Biochemist: What surface does this antibody Fv cover on its target, a DUF1540 domain-containing protein from Cellulosilyticum?

The target sequence: MPQLRCSAQNCAHNSEQCCCRGEIKVAGNEAQHSENTFCSNFYEDQGGARNAVSQEPTVQMNVGCEATNCTHNNNCNCAADSIDVSGYNACNCDDTCCSSFYPK

The starting heavy (HC) and light (LC) chains: VH: QVQLVQSGAEVKKPGASVKVSCKASGYTLTKYPSVWVRQAPGQGLEWMGDLFTIVGYAFYSENFKGRVTMTRDTSTSTVYMELSSLRSEDTAVYYCARGDSKNGGYDHWGQGTLVTVSS VL: DIQMTQSPSSLSASVGDRVTITCQASQDIRKYLSWYQQKPGKAPKLLIYYADSLQDGVPSRFSGSGSGQDYTLTISSLQPEDFATYYCLQYFNTPFTFGQGTKLEIK

Predicted complex (target, then binder):
Amino acid sequence: MPQLRCSAQNCAHNSEQCCCRGEIKVAGNEAQHSENTFCSNFYEDQGGARNAVSQEPTVQMNVGCEATNCTHNNNCNCAADSIDVSGYNACNCDDTCCSSFYPK
Amino acid sequence: QVQLVQSGAEVKKPGASVKVSCKASGYTLTKYPSVWVRQAPGQGLEWMGDLFTIVGYAFYSENFKGRVTMTRDTSTSTVYMELSSLRSEDTAVYYCARGDSKNGGYDHWGQGTLVTVSS
Amino acid sequence: DIQMTQSPSSLSASVGDRVTITCQASQDIRKYLSWYQQKPGKAPKLLIYYADSLQDGVPSRFSGSGSGQDYTLTISSLQPEDFATYYCLQYFNTPFTFGQGTKLEIK
Repeated sequence: MPQLRCSAQNCAHNSEQCCCRGEIKVAGNEAQHSENTFCSNFYEDQGGARNAVSQEPTVQMNVGCEATNCTHNNNCNCAADSIDVSGYNACNCDDTCCSSFYPK
Repeated sequence: QVQLVQSGAEVKKPGASVKVSCKASGYTLTKYPSVWVRQAPGQGLEWMGDLFTIVGYAFYSENFKGRVTMTRDTSTSTVYMELSSLRSEDTAVYYCARGDSKNGGYDHWGQGTLVTVSS
Repeated sequence: DIQMTQSPSSLSASVGDRVTITCQASQDIRKYLSWYQQKPGKAPKLLIYYADSLQDGVPSRFSGSGSGQDYTLTISSLQPEDFATYYCLQYFNTPFTFGQGTKLEIK
């Protein structure tokens, strides 16, 4: 299970760079670069995120990954020890990316 | 009045460990990640890792290969960095700093702790 | 690891000069870059975050710019107190890495 650091502070699931979900999915089936990936679970905080996943923030995360060209992808799961997801001032999923993407 | 006050200078022999403390005041420790950065004499800055004080988990630079441990004590508003299996090249000033989750900048720094490793 | 290369390694300038310092990343870091000033014997001080956002309390003569792999710190009118070493930091992907520093000397 990767250790996740996420800078998408506008995400309803984000608490101090930790994610309150038990799992996330990185999209980007044909990704060649980090920019071609994104967190599909991003949900913009509208100031009342009580319907966010109720788990305490954690760094340990089940990470599904569609980016099969990434060296860390093992059977559509991330096998990296840790990953960075970036999303400073993100408004939607496409504003995020997996910063740890490394092409085969 | 955010302040980070570090423990005093230390002299160590190769193979020993050092534990540097950093006491935070003027803010709630668990609202901001804590960062450790070191600087060898006459050299540039090196990121050692950061501690997500909200959960007590640290992300470490691989350059230290499991020799570094970062911890917190929320009851005393203090963070710690322990570096084991010291080598002469670990001689440096060790800084703690406060990160900001919204912008990623290290906006407040401790005064630094000189650790000297000599045979 | 993402390598950060600063240019120049050192420079001398006069009070009132416009000074530029650059950092080049080994890959696109999407503006996840901060700039720090360090005076001898002191801890670093944050100047700029997210490539171009000025930290509160930092004089407006400091500015940052750039995107992708190329970033610049500019001091528009150099003051005597600006004698220091300047570092960039990428925080796009761990391990986070500093540039090697640029030493600015005031003539």

Structural biologist: It covers strands and loops, with HC around target R5, E16 and Q17, and LC around D84, Y88 and S99. Numbering is sequential along each chain, and binder residues carry HC or LC. All structures and effects come from predicting and comparing interfaces, not from measurement.

Biochemist: With the start as our reference, the best design so far, what do HC G104->T and LC D28->Y do?

Structural biologist: The mutant underperforms in silico. HC G104, in CDR-H3, has no stable contact, while LC D28, in CDR-L1, sits near the like charge of target E35. The mutant cannot be placed reliably, so contacts don't explain the loss.

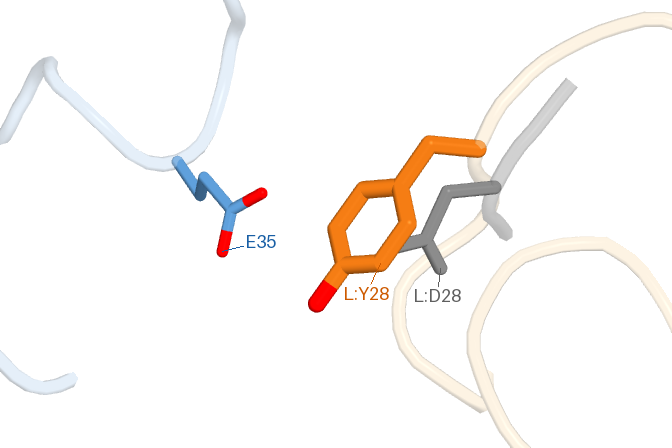
LC D28->Y near target E35, with the old side chain gray, the new one orange and the target blue. Dashes in these pictures mark polar contacts in a single prediction; the description keeps to bonds found in a majority of the models.

Biochemist: What about HC F52->H with LC N93->D?

Structural biologist: Predicted affinity is far lower. In the reference, HC F52 in CDR-H2 lies against target R5, Q17 and C18, and LC N93 in CDR-L3 hydrogen-bonds to target S100. The new pose is uncertain; a more polar ring or an added charge could be responsible.

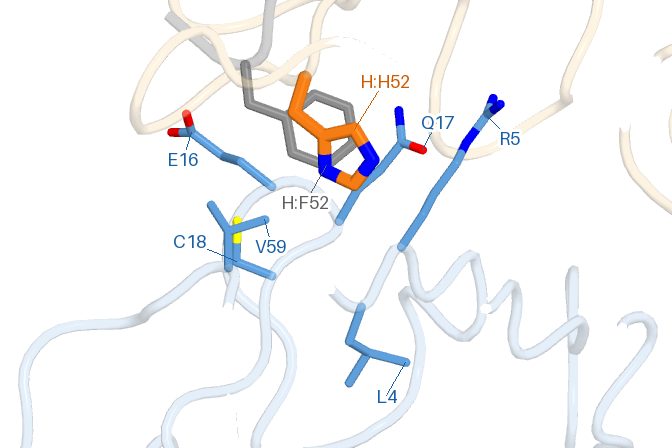
HC F52->H beside target R5, Q17 and C18.

Biochemist: And HC G56->D with LC D28->Y?

Structural biologist: This mutant comes out ahead in the prediction and becomes the reference. LC Y28 rests against target E35, plausibly replacing repulsion with packing, while HC position 56 makes no lasting contact either way. Target Y88 gains packing from HC N103 and loses it from LC Y32. The shared tyrosine suggests HC G104->T is the earlier liability, though neither pair isolates it.

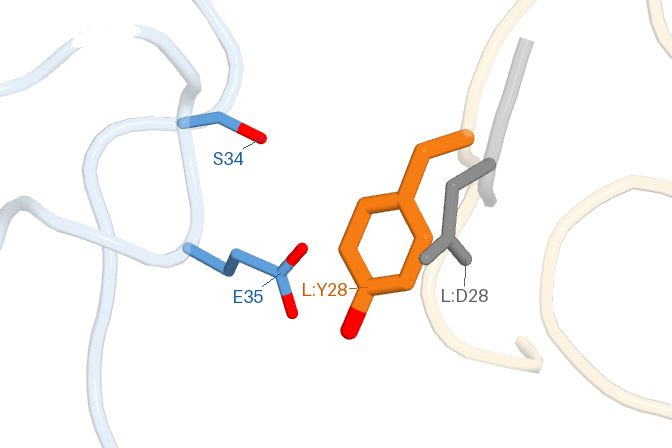
LC D28->Y beside target S34 and E35.

Biochemist: How do HC D50->E and LC F92->K fare?

Structural biologist: They are computed to be strongly unfavorable, with no dependable pose. HC D50 in CDR-H2 forms a salt bridge with target R5, and LC F92 in CDR-L3 covers target S86, C97 and S99. A longer acid might misalign the bridge, and lysine lacks the ring's flat face.

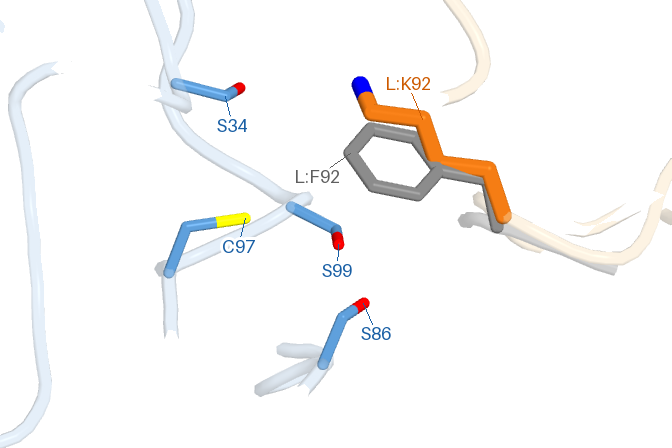
LC F92->K among target S86, C97 and S99.

Biochemist: What happens with HC I54->V and LC F92->Q?

Structural biologist: The mutant is predicted to bind much more weakly. Valine shortens a CDR-H2 side chain that touches target E16, and glutamine replaces the ring over target C97 with a flexible amide. Lost packing is plausible, but the new contacts are unresolved.

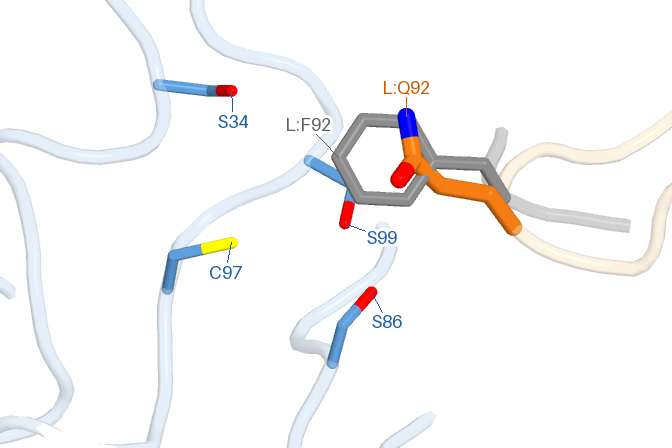
LC F92->Q near target S86, C97 and S99.

Biochemist: And HC F59->R with LC Y50->I?

Structural biologist: That pair falls far behind in the prediction. HC F59 lies across target Q3, R5, V59 and S82, while LC Y50 in CDR-L2 meets target Y88. No trustworthy pose emerges, but both rings are gone, and arginine might repel target R5.

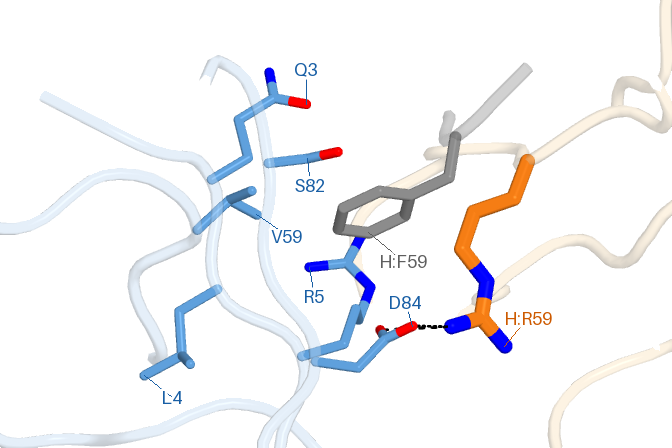
HC F59->R among target Q3, R5, V59 and S82.

Biochemist: What of HC F59->Y with HC S101->I?

Structural biologist: It underperforms badly in silico, and its placement is unclear. Isoleucine cannot keep the side-chain hydrogen bond from HC S101, in CDR-H3, to target E16. Tyrosine's added hydroxyl may also fit poorly near target Q3 and R5.

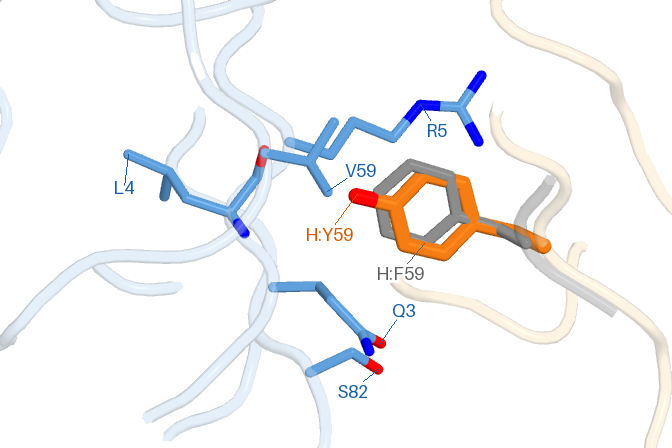
HC F59->Y beside target Q3, R5 and V59.

Biochemist: How about HC Y57->A with LC F92->Q?

Structural biologist: Predicted affinity is much lower. HC Y57 in CDR-H2 leans on target Q3 and V59, which alanine probably cannot reach, and the ring over target C97 goes too. Without a reliable pose, that explanation is an inference.

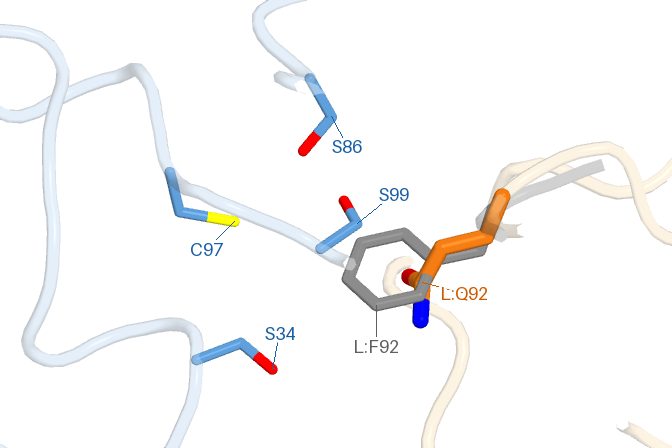
LC F92->Q with target S34, S86, C97 and S99.

Biochemist: And HC S101->T with LC Y32->E?

Structural biologist: This mutant is predicted to bind more tightly, so both mutations join the reference. HC T101 keeps the hydrogen bond to target E16, and its packing shifts to target Q17. In CDR-L1, LC E32 gives up tyrosine's hydrogen bonds to target S7 and the G87 and Y88 backbone, instead bonding to S86 and touching Y88.

Nearby, LC R30 gains contact with target G87 and a bond to the Y88 backbone. HC I54 reaches target S15, while HC F59, HC K102 and HC N103 lose some packing. The rearranged polar network may help, but neither mutation earns credit alone.

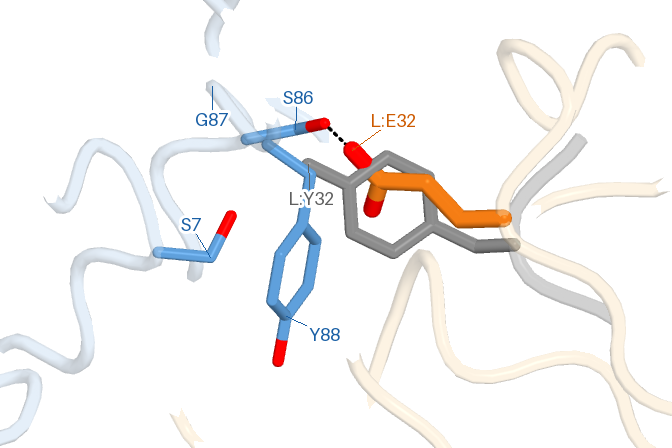
LC Y32->E among target S7, S86, G87 and Y88.

Biochemist: What do HC Y57->I and LC Y28->D do?

Structural biologist: They come out far behind in the prediction, with no settled pose. Isoleucine removes the ring against target Q3 and V59, and aspartate probably restores the repulsion where tyrosine meets target E35.

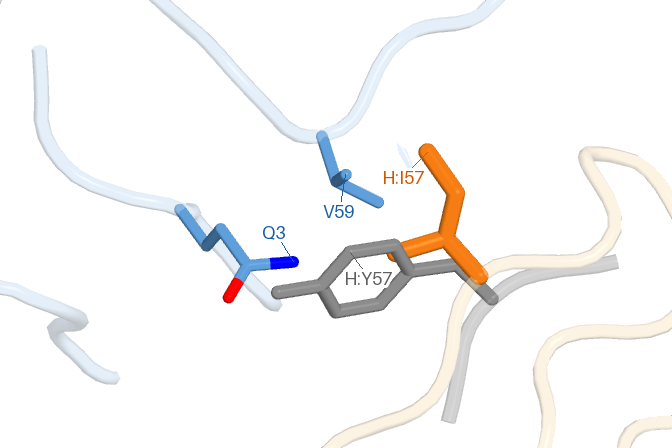
HC Y57->I beside target Q3 and V59.

Biochemist: And HC F59->V with LC R30->Q?

Structural biologist: The pair is computed to be very unfavorable. LC R30 in CDR-L1 hydrogen-bonds to the backbone of target Y88 and D95, and glutamine may fall short. Valine likely covers less of target Q3, R5 and V59. The mutant's own geometry is uncertain.

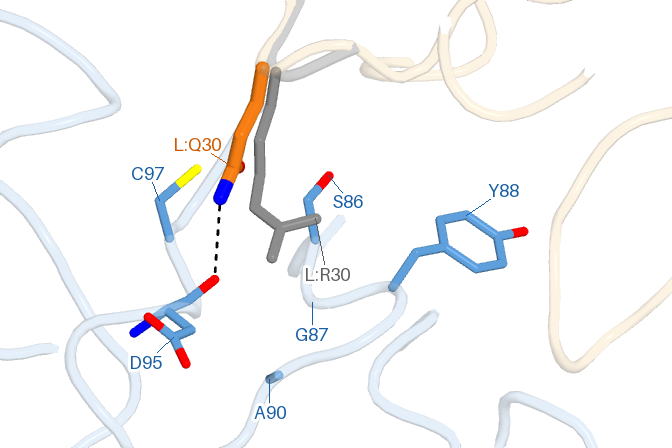
LC R30->Q near target G87, Y88 and D95.

Biochemist: How does HC K31->S with HC T101->S compare?

Structural biologist: Its predicted affinity is lower. HC position 31, in CDR-H1, only grazes target E16 either way. HC S101 hydrogen-bonds to target E16 and Q17 but loses threonine's packing against Q17, and HC I54 leaves target S15. Threonine's methyl may matter, as may lysine's charge near target E16.

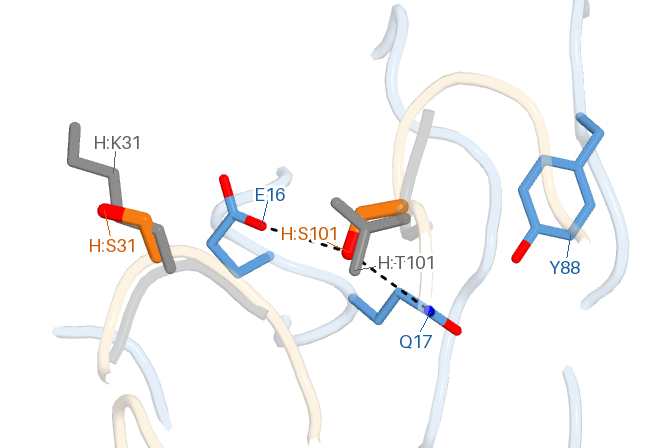
HC T101->S and HC K31->S with target E16, Q17 and Y88.

Biochemist: What about HC D50->W and LC N93->S?

Structural biologist: The mutant underperforms in silico. Tryptophan lies against target R5 and Q17 but forfeits the salt bridge. Serine still touches target S99, without asparagine's hydrogen bonds to target D84 and S100, and HC T101 loses its bond to target E16. Gains elsewhere, including a backbone bond from LC F92 to target R5, apparently don't compensate.

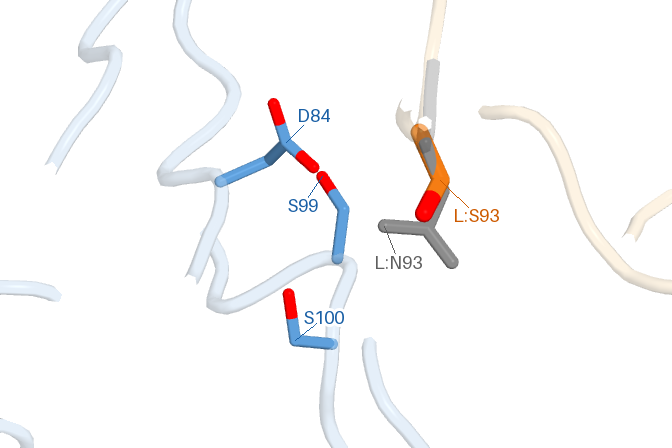
LC N93->S beside target D84, S99 and S100.

Biochemist: And HC Y57->P with LC F92->T?

Structural biologist: It is predicted to bind far more weakly, and no convincing pose appears. The rings against target Q3 and V59 and over target C97 both go, and proline could also distort CDR-H2.

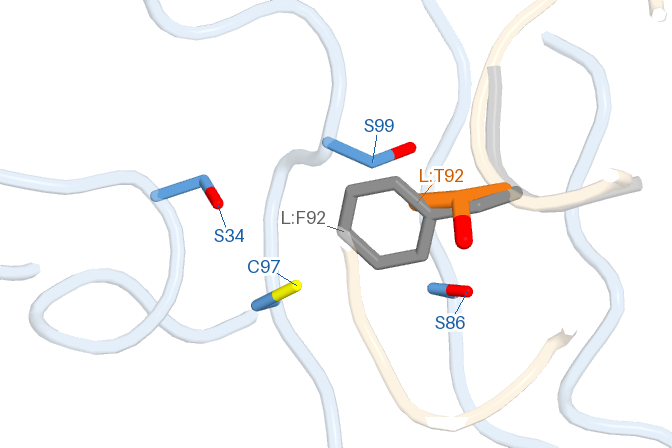
LC F92->T near target S86, C97 and S99.

Biochemist: What comes of HC K102->P with LC F92->L?

Structural biologist: It lands far behind in the prediction. Leucine keeps the backbone hydrogen bond and packing at target S99 but loses target S86 and C97. Proline, like lysine, only brushes target Q9 and Y88, yet neighboring HC T101 trades packing on target Q17 for a backbone bond to Q9. LC R30 also shifts toward target S86. Reduced coverage or a reshaped CDR-H3 could explain the drop.

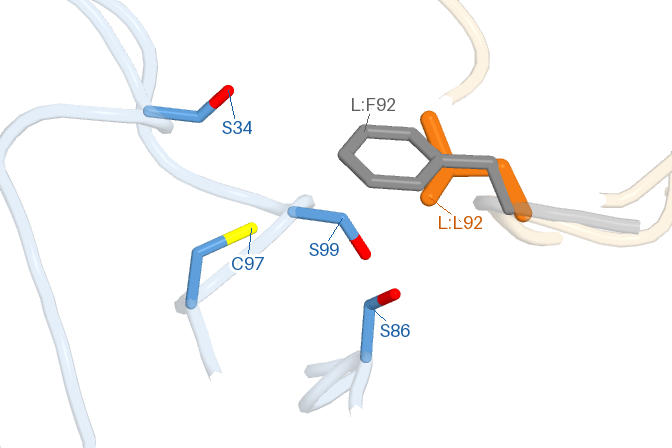
LC F92->L among target S86, C97 and S99.

Biochemist: And HC P33->I with HC D100->N?

Structural biologist: This mutant outperforms the reference in silico and replaces it. HC I33 in CDR-H1 sits against target Q17, where proline has no consistent contact. HC N100 in CDR-H3 skims target Y88, as aspartate does, and now Q17 too, while HC T101 gains a backbone hydrogen bond to target Q17. A closer fit around that glutamine may explain the pair's advantage.

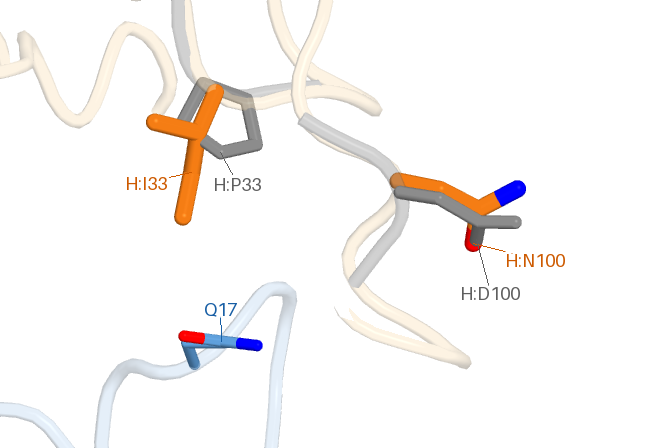
HC D100->N and HC P33->I around target Q17.

Biochemist: Which design is best overall?

Structural biologist: That one, with much higher predicted affinity than the start and a confidently modelled interface. It carries HC P33->I, HC G56->D, HC D100->N, HC S101->T, LC D28->Y and LC Y32->E.

Its sequence: VH: QVQLVQSGAEVKKPGASVKVSCKASGYTLTKYISVWVRQAPGQGLEWMGDLFTIVDYAFYSENFKGRVTMTRDTSTSTVYMELSSLRSEDTAVYYCARGNTKNGGYDHWGQGTLVTVSS VL: DIQMTQSPSSLSASVGDRVTITCQASQYIRKELSWYQQKPGKAPKLLIYYADSLQDGVPSRFSGSGSGQDYTLTISSLQPEDFATYYCLQYFNTPFTFGQGTKLEIK

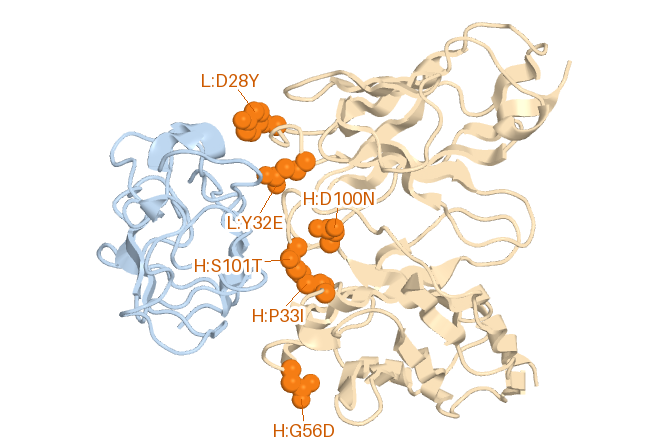
The final complex, with the target pale blue, the binder pale orange and side chains that differ from the start as orange spheres.

Biochemist: So what does this target want from a binder?

Structural biologist: The predictions favor aspartate at HC 50 to pair with target R5, and aromatic rings at HC 52, 57 and 59 over the surrounding patch. Around target E16 and Q17, they favor threonine at HC 101, which both bonds and packs, with nonpolar isoleucine at HC 33.

On LC, they favor phenylalanine at 92 over target C97, tyrosines at 28 and 50 against target E35 and Y88, and hydrogen bonding from arginine at 30, glutamate at 32 and asparagine at 93.

Because the mutations come in pairs, each preference is an inference. Together, the predictions argue against removing those rings, breaking the salt bridge or the bond to target E16, and placing like charges beside target R5 or E35.